# A helical minibinder against a DUF1878 family protein

The target, a DUF1878 family protein from Bacillaceae, posed a problem of mixed chemistry. Its nonpolar Leu, Val and Pro side chains lay among hydroxyl groups, charged residues and exposed loop backbone. A binder had to cover the greasy surface while offering partners to the polar groups it cut off from water.

Target sequence: MEAIHKRLDKIEFHMRLLAKMKEEGEYPFYRMVIEQGLTEEELIEVYKLCAEVNKKMHEQVEEGLLSRSSLLTHFVGMLNIKLDPLSTIRAIQAQEKLYQELMETLLKVSPYR

Starting binder, 78 residues: SREEERRRLEREHEEKTMQAVEVHRQIASVGRAAREAERNGGPPEEIRRLKERHARLKAEFARLLAEIPEILAELAAM

Nothing was measured here, as both the structures and the outcomes were computational predictions.

In the starting model, binder helix 1 lay along the site. Its His13 and Thr17 hydrogen-bonded to target Ser69 and Thr73, respectively, and its Val21 rested on target Leu72, Val76 and Pro85. Binder Met18, His24, Arg25 and Ala28 reached the target's loops, while Phe61, Leu65 and Ile68 made contact from helix 2. Each mutant was made from the best design so far and compared with it.

## The middle of the contact face

The pair p.Glu14Lys/p.Thr17Leu was predicted to make no real difference to binding. On binder helix 1, Glu14 had grazed target Ser69 and Ser110, whereas Lys14 found no lasting partner. Binder Thr17 had touched target Leu72 and Thr73, but the binder shifted, and Leu17, lacking a hydroxyl, met the target's His14, Leu18 and Ile34. A similar outcome thus concealed a different placement. The starting design was retained.

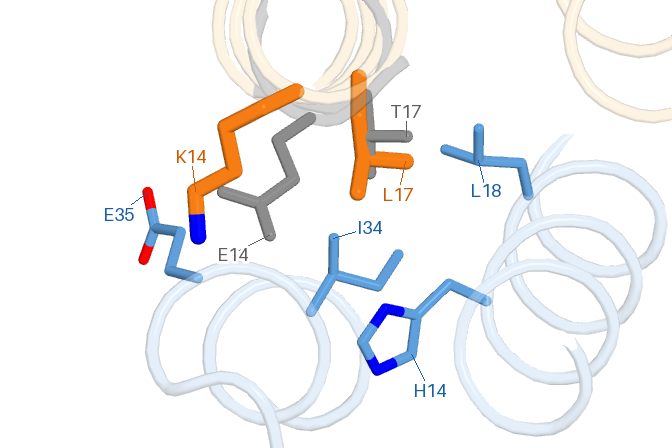
The p.Glu14Lys/p.Thr17Leu pair, with the old binder laid onto the new pose, old side chains in gray, new ones in orange, and target His14, Leu18, Ile34 and Glu35 in blue. In every panel, a dashed line is a polar contact in that particular model; only those that persist from model to model count as bonds in the text.

Relative to the starting design, p.Met18Leu/p.Phe61Leu was expected to bind better. Binder Leu18 kept methionine's contacts with target Ser110 and Pro111 and added Tyr112. On helix 2, Leu61 gave up the contact that phenylalanine had made with target Val76. The less flexible leucine may have fitted better at position 18, but neither substitution was tested alone. Both were carried forward.

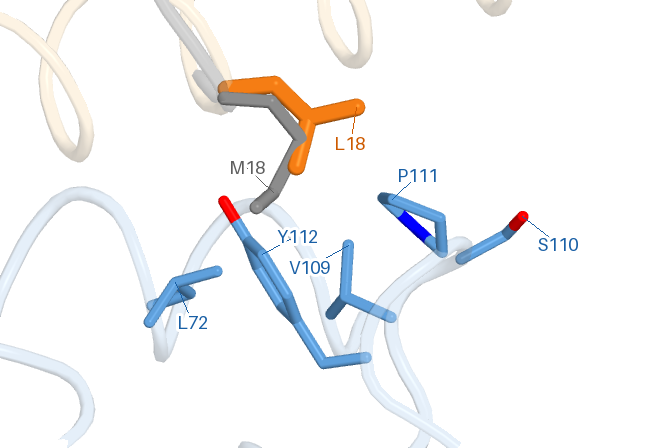
The p.Met18Leu substitution beside target Val109, Ser110, Pro111 and Tyr112.

For p.Val21Phe, the predicted consequence for complex formation was a large loss. Binder Val21 had nestled among target Leu72, Val76, Pro85 and Tyr112, and the mutant could not be placed reliably. An aromatic ring was probably too bulky for that space.

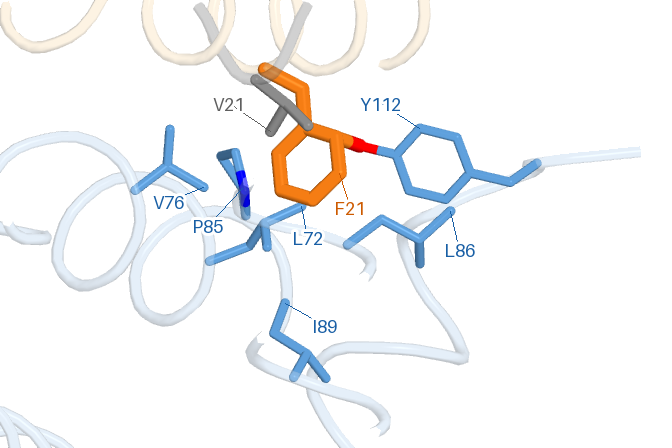
The p.Val21Phe substitution among target Leu72, Val76, Pro85 and Tyr112.

The substitution p.Val21Ile was predicted to impair binding severely. Isoleucine added just one carbon to valine, yet it too left the binder without a trustworthy placement. This suggested that the hollow around target Val76 and Pro85 had very little spare room.

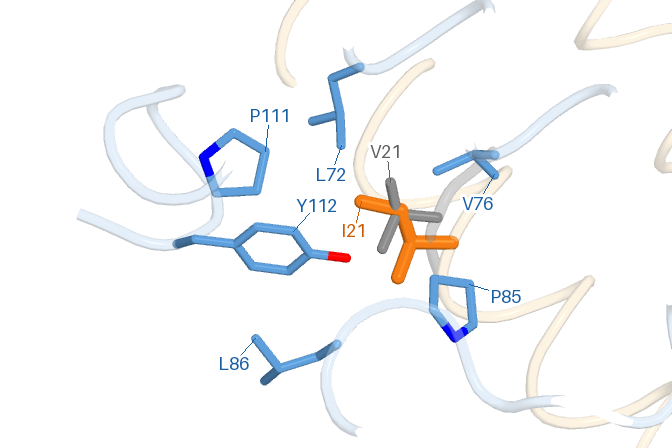
The p.Val21Ile substitution with target Leu72, Val76, Pro85 and Tyr112.

Compared with the best design so far, p.Lys58Gly was expected to bind far worse. Lys58, on binder helix 2, had leaned against target Ile81, and no dependable complex emerged without it. Glycine removed the hydrocarbon stretch available for packing and may also have destabilized the helix.

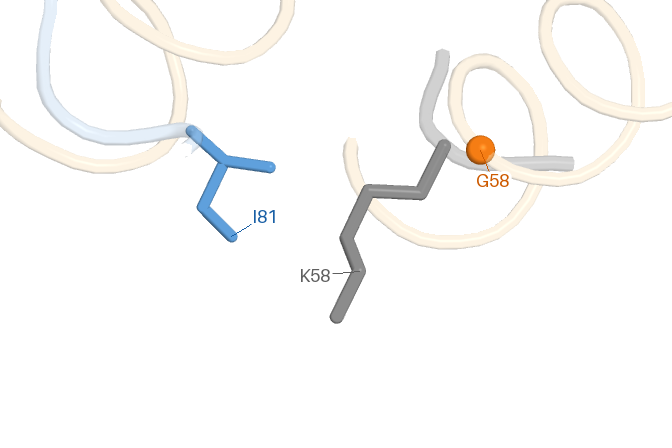
The p.Lys58Gly substitution near target Ile81.

The computed effect of p.Thr17Ile on complex formation was a large loss. Binder Ile17 touched target Ser69 and Leu72 but lost threonine's packing and hydrogen bond with Thr73. Binder His13 and Glu14 also parted from target Ser70 and Val109. The hydroxyl seemed to matter in this pose, since leucine had been tolerated here only in a double mutant that sat differently.

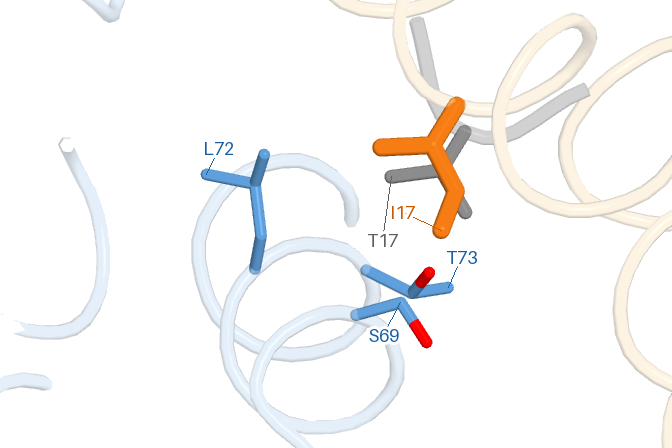
The p.Thr17Ile substitution facing target Ser69, Leu72 and Thr73.

## Around the target's Ile81 loop and Gln36

In the prediction, p.His54Tyr left binding about the same. His54, on binder helix 2, had no stable contact, and tyrosine only brushed target Ile81. The position was apparently too peripheral for a larger ring to help, and the substitution was not kept.

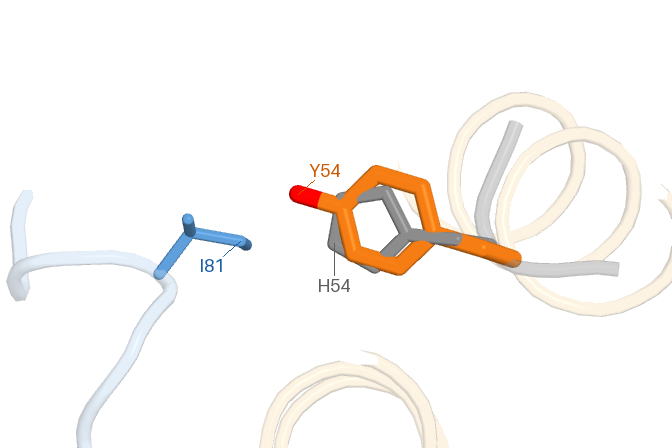
The p.His54Tyr substitution near target Ile81.

Against the best design so far, p.Arg32Glu/p.Lys58Arg was predicted to bind far worse. Binder residue 32, on helix 1, still skimmed target Gln36, and residue 58 still lay against target Ile81. Farther away, binder Glu14 lost target Val109 and binder Leu18 lost target Tyr112. The local contacts did not explain the result, and this mutant alone could not separate the two substitutions.

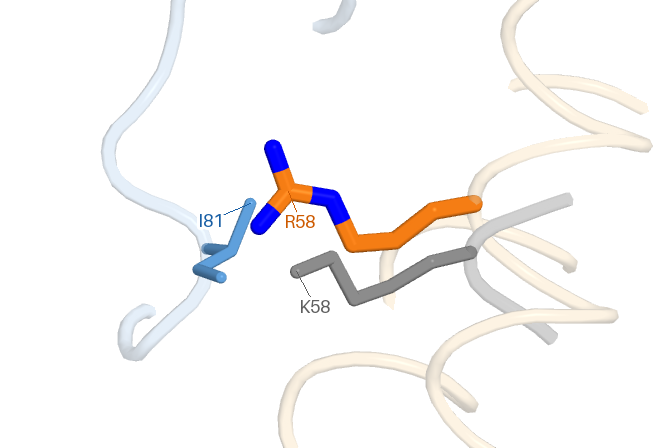
The p.Lys58Arg substitution beside target Ile81.

For p.Val21Leu/p.His24Val, the modelled consequence was a loss in complex formation. Binder His24 had hydrogen-bonded to the backbone of target Val76, Asn80 and Leu83 while fitting against Val76, Leu79, Ile81 and Pro85. A valine side chain could offer no such bonds. The binder adopted another pose, with Val24 on target Thr73, Val76 and Gly77, and Leu21 out of the hollow, just reaching target Thr73. Either substitution could have driven the move.

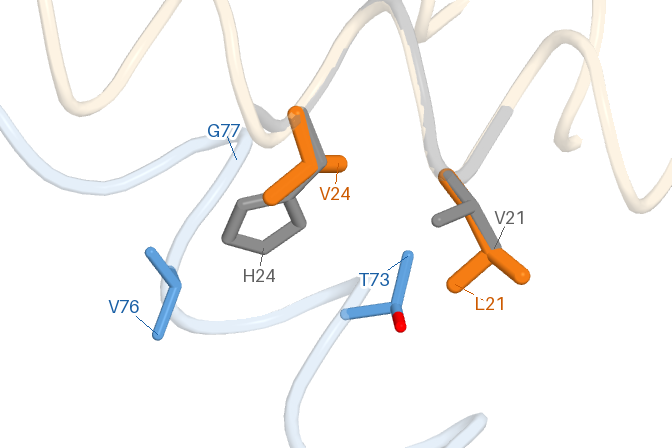
The p.Val21Leu/p.His24Val pair by target Thr73, Val76 and Gly77, with the old binder laid onto the new pose.

The pair p.Glu14Tyr/p.His24Ile was expected to impair binding greatly. Binder Glu14 had rested on target Val109 and His24 had held the target's backbone, but the mutant had no reliable arrangement. Losing histidine's polar ring was a plausible cause, although position 24 was never changed alone.

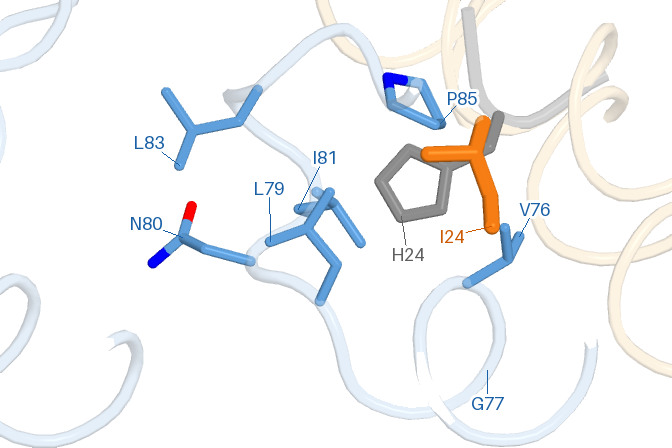
The p.His24Ile substitution, with the mutant laid onto the earlier design's pose, among target Val76, Asn80, Leu83 and Pro85.

Relative to the best design so far, p.Arg32Glu was predicted to bind about equally well. Glutamate turned a glancing contact with target Gln36 into a hydrogen bond, perhaps only repaying the cost of shedding water, and was not kept. Its neutrality implicated p.Lys58Arg, alone or in combination, in the loss seen when the two were paired.

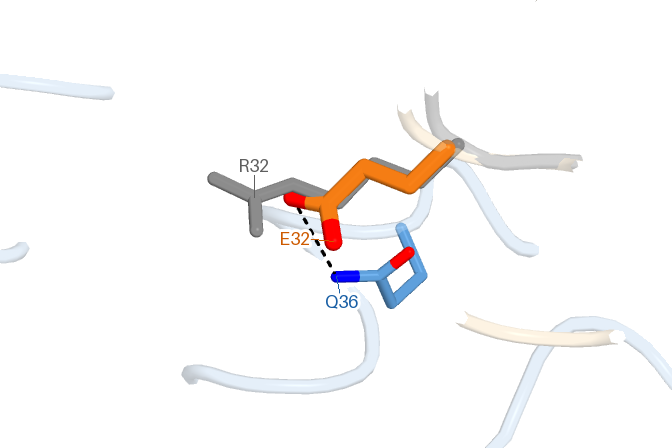
The p.Arg32Glu substitution opposite target Gln36.

With p.Arg32His, the predicted consequence for complex formation was a gain. Where arginine had scarcely reached target Gln36, histidine both hydrogen-bonded to it and lay against it. Since glutamate's hydrogen bond had not sufficed, the added packing of the ring probably mattered. This mutant became the best design so far.

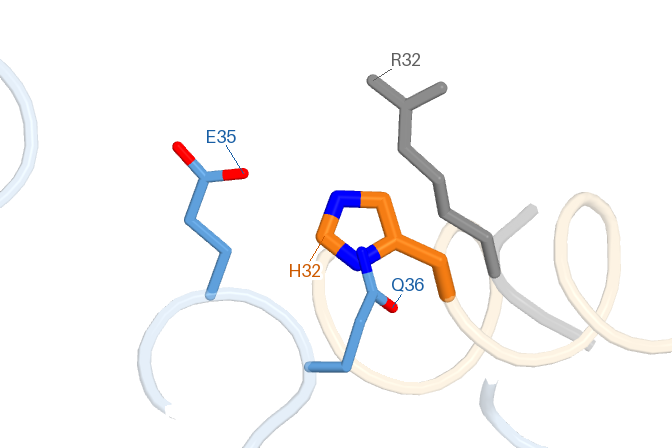
The p.Arg32His substitution with target Glu35 and Gln36.

## Along binder helix 1

The substitution p.Leu18Thr was computed to impair binding sharply. Binder Leu18 had spanned target Ser110, Pro111 and Tyr112, whereas threonine reached only Pro111. Binder Glu14 traded target Val109 for packing and a hydrogen bond with Ser110, and binder His13 lost its bond to target Ser69 and its contact with Ser70. Position 18 seemed to need a longer nonpolar side chain.

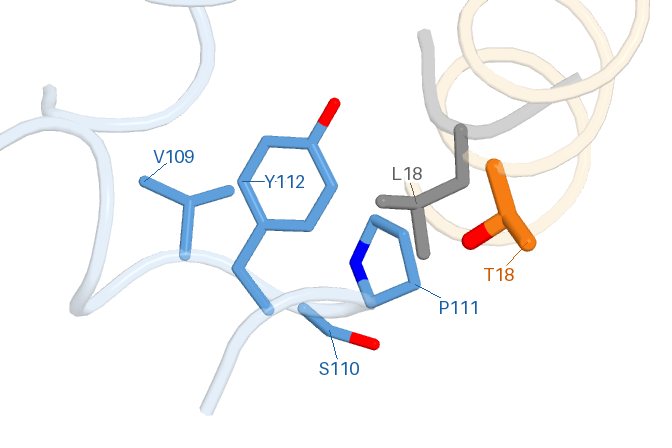
The p.Leu18Thr substitution beside target Val109, Ser110, Pro111 and Tyr112.

Compared with the best design so far, p.Arg25Gln was expected to bind worse. Both side chains lay against target Asp84, so the contacts offered no explanation. Removing a positive charge near that carboxylate may have cost some electrostatic attraction.

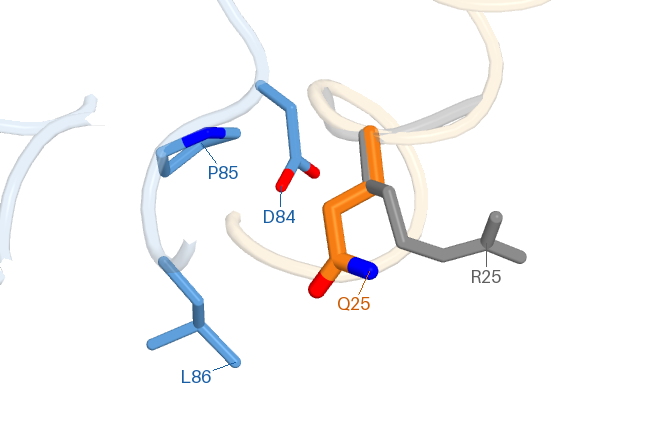
The p.Arg25Gln substitution near target Asp84, Pro85 and Leu86.

For p.His32Asn, the computed result was a loss in complex formation. Asparagine made only fleeting contact with target Glu35 and Gln36, giving up histidine's hydrogen bond and packing with Gln36. The smaller amide was probably too short to do the ring's job.

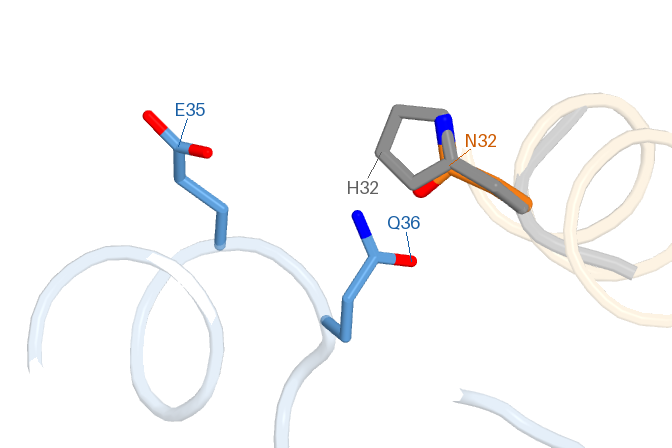
The p.His32Asn substitution opposite target Glu35 and Gln36.

Tried in the design carrying His32, p.Val21Ile was predicted to impair binding severely once more. This time the contacts could be read, and isoleucine touched target Leu72, Val76 and Pro85 just as valine had. However, binder His13, Glu14 and Thr17 lost their packing against target Ser70, Val109 and Thr73, respectively. The extra carbon may have propped the helix away from the surface.

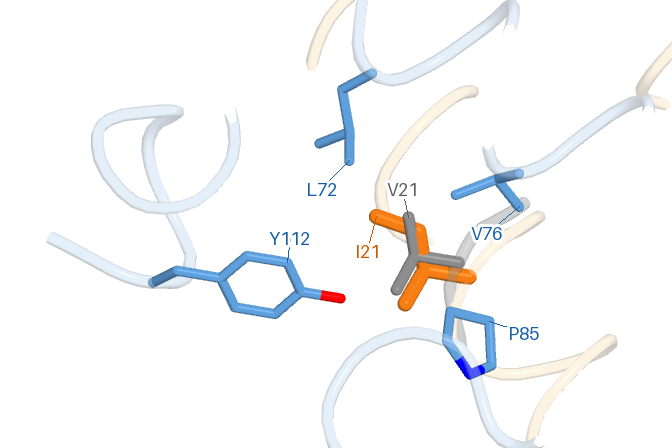
The p.Val21Ile substitution among target Leu72, Val76, Pro85 and Tyr112.

## The rim of the interface

Relative to the best design so far, the binder substitution p.Leu72Glu was predicted to improve binding. This helix 2 leucine had no steady partner on the target, and glutamate only lightly touched target Ser70. So faint a contact hardly explained the gain, though a charged side chain may have suited a water-exposed edge. The substitution was carried forward.

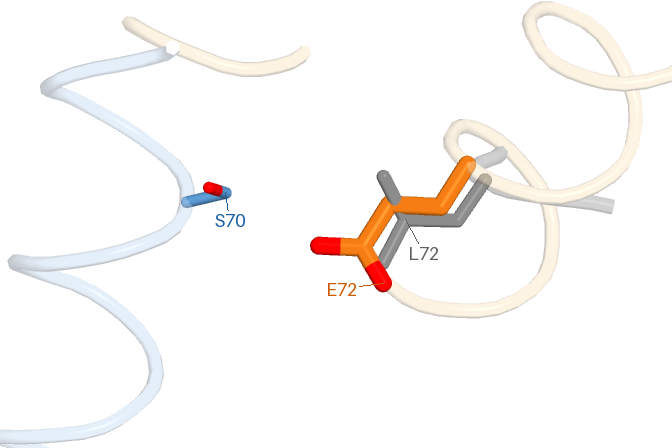
The binder's p.Leu72Glu substitution near target Ser70.

The expected consequence of p.Arg25Asn for complex formation was a loss. Asparagine kept the contact with target Asp84 and added a hydrogen bond, and binder Ala28 also reached that aspartate. As with glutamine, the positive charge was gone, and the added contacts apparently could not replace it.

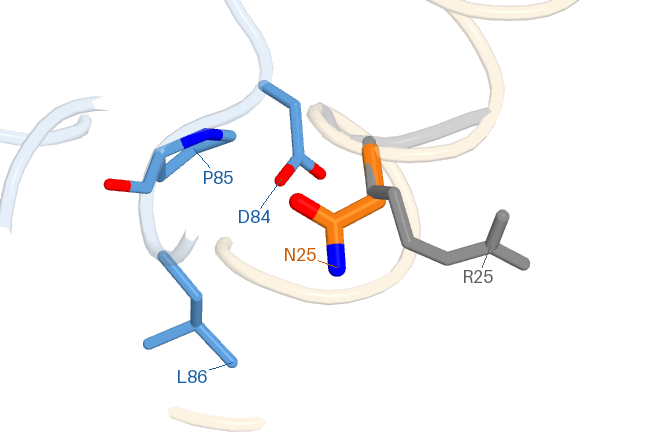
The p.Arg25Asn substitution beside target Asp84, Pro85 and Leu86.

The substitution p.Lys58Phe was predicted to impair binding. Phenylalanine met target Ile81 as lysine had, leaving the cause unclear. Together with the glycine and arginine mutants, it suggested a preference for lysine's slender, amine-tipped chain that neither hydrophobicity nor charge alone satisfied.

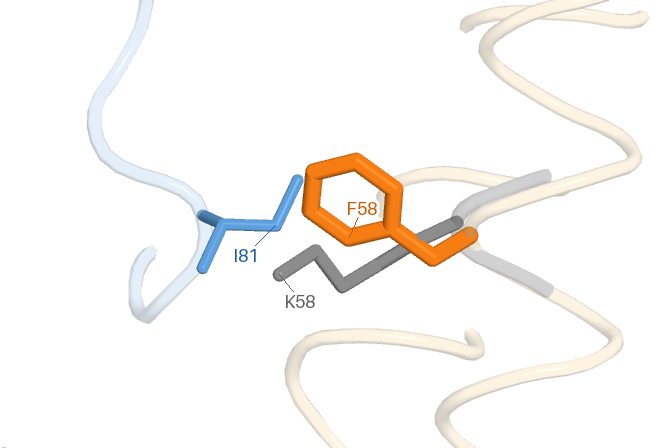
The p.Lys58Phe substitution next to target Ile81.

## The whole interface

The best design overall carried p.Met18Leu/p.Arg32His/p.Phe61Leu/p.Leu72Glu. It was predicted to bind far better than the starting design, and its interface was modelled with confidence.

Final sequence: SREEERRRLEREHEEKTLQAVEVHRQIASVGHAAREAERNGGPPEEIRRLKERHARLKAELARLLAEIPEIEAELAAM

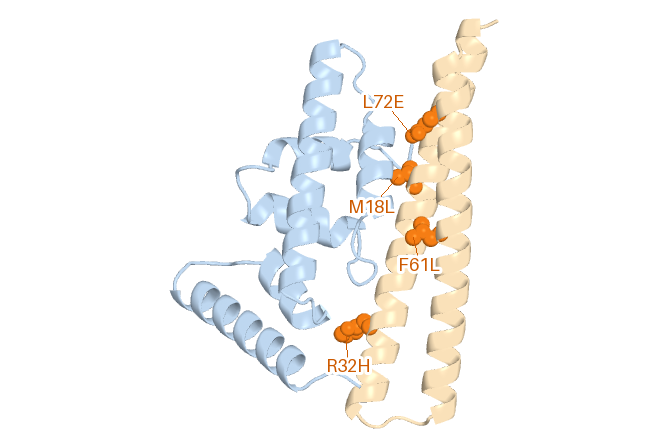
The final complex, with the target in pale blue, the binder in pale orange and side chains that differ from the start as orange spheres.

The predictions favored a closely fitted nonpolar centre on binder helix 1, flanked by polar anchors. The centre called for a small valine at position 21, against target Leu72, Val76 and Pro85, and a longer residue such as leucine at 18, by target Pro111. Binder Thr17 supplied a hydroxyl for target Thr73, and binder His24, judged only from double mutants, supplied a polar ring for the target's backbone. Toward the edges, the models preferred histidine at binder position 32 for target Gln36, arginine at 25 beside target Asp84, lysine at 58 against target Ile81, and glutamate over leucine at 72.

The same predictions argued against enlarging binder residue 21, shortening 18, making 17 or 24 purely nonpolar in this pose, neutralizing 25, shrinking His32 to asparagine, or replacing Lys58. They also gave little reason to value a new hydrogen bond for its own sake, since neither binder Glu32 nor Asn25 improved the design by forming one.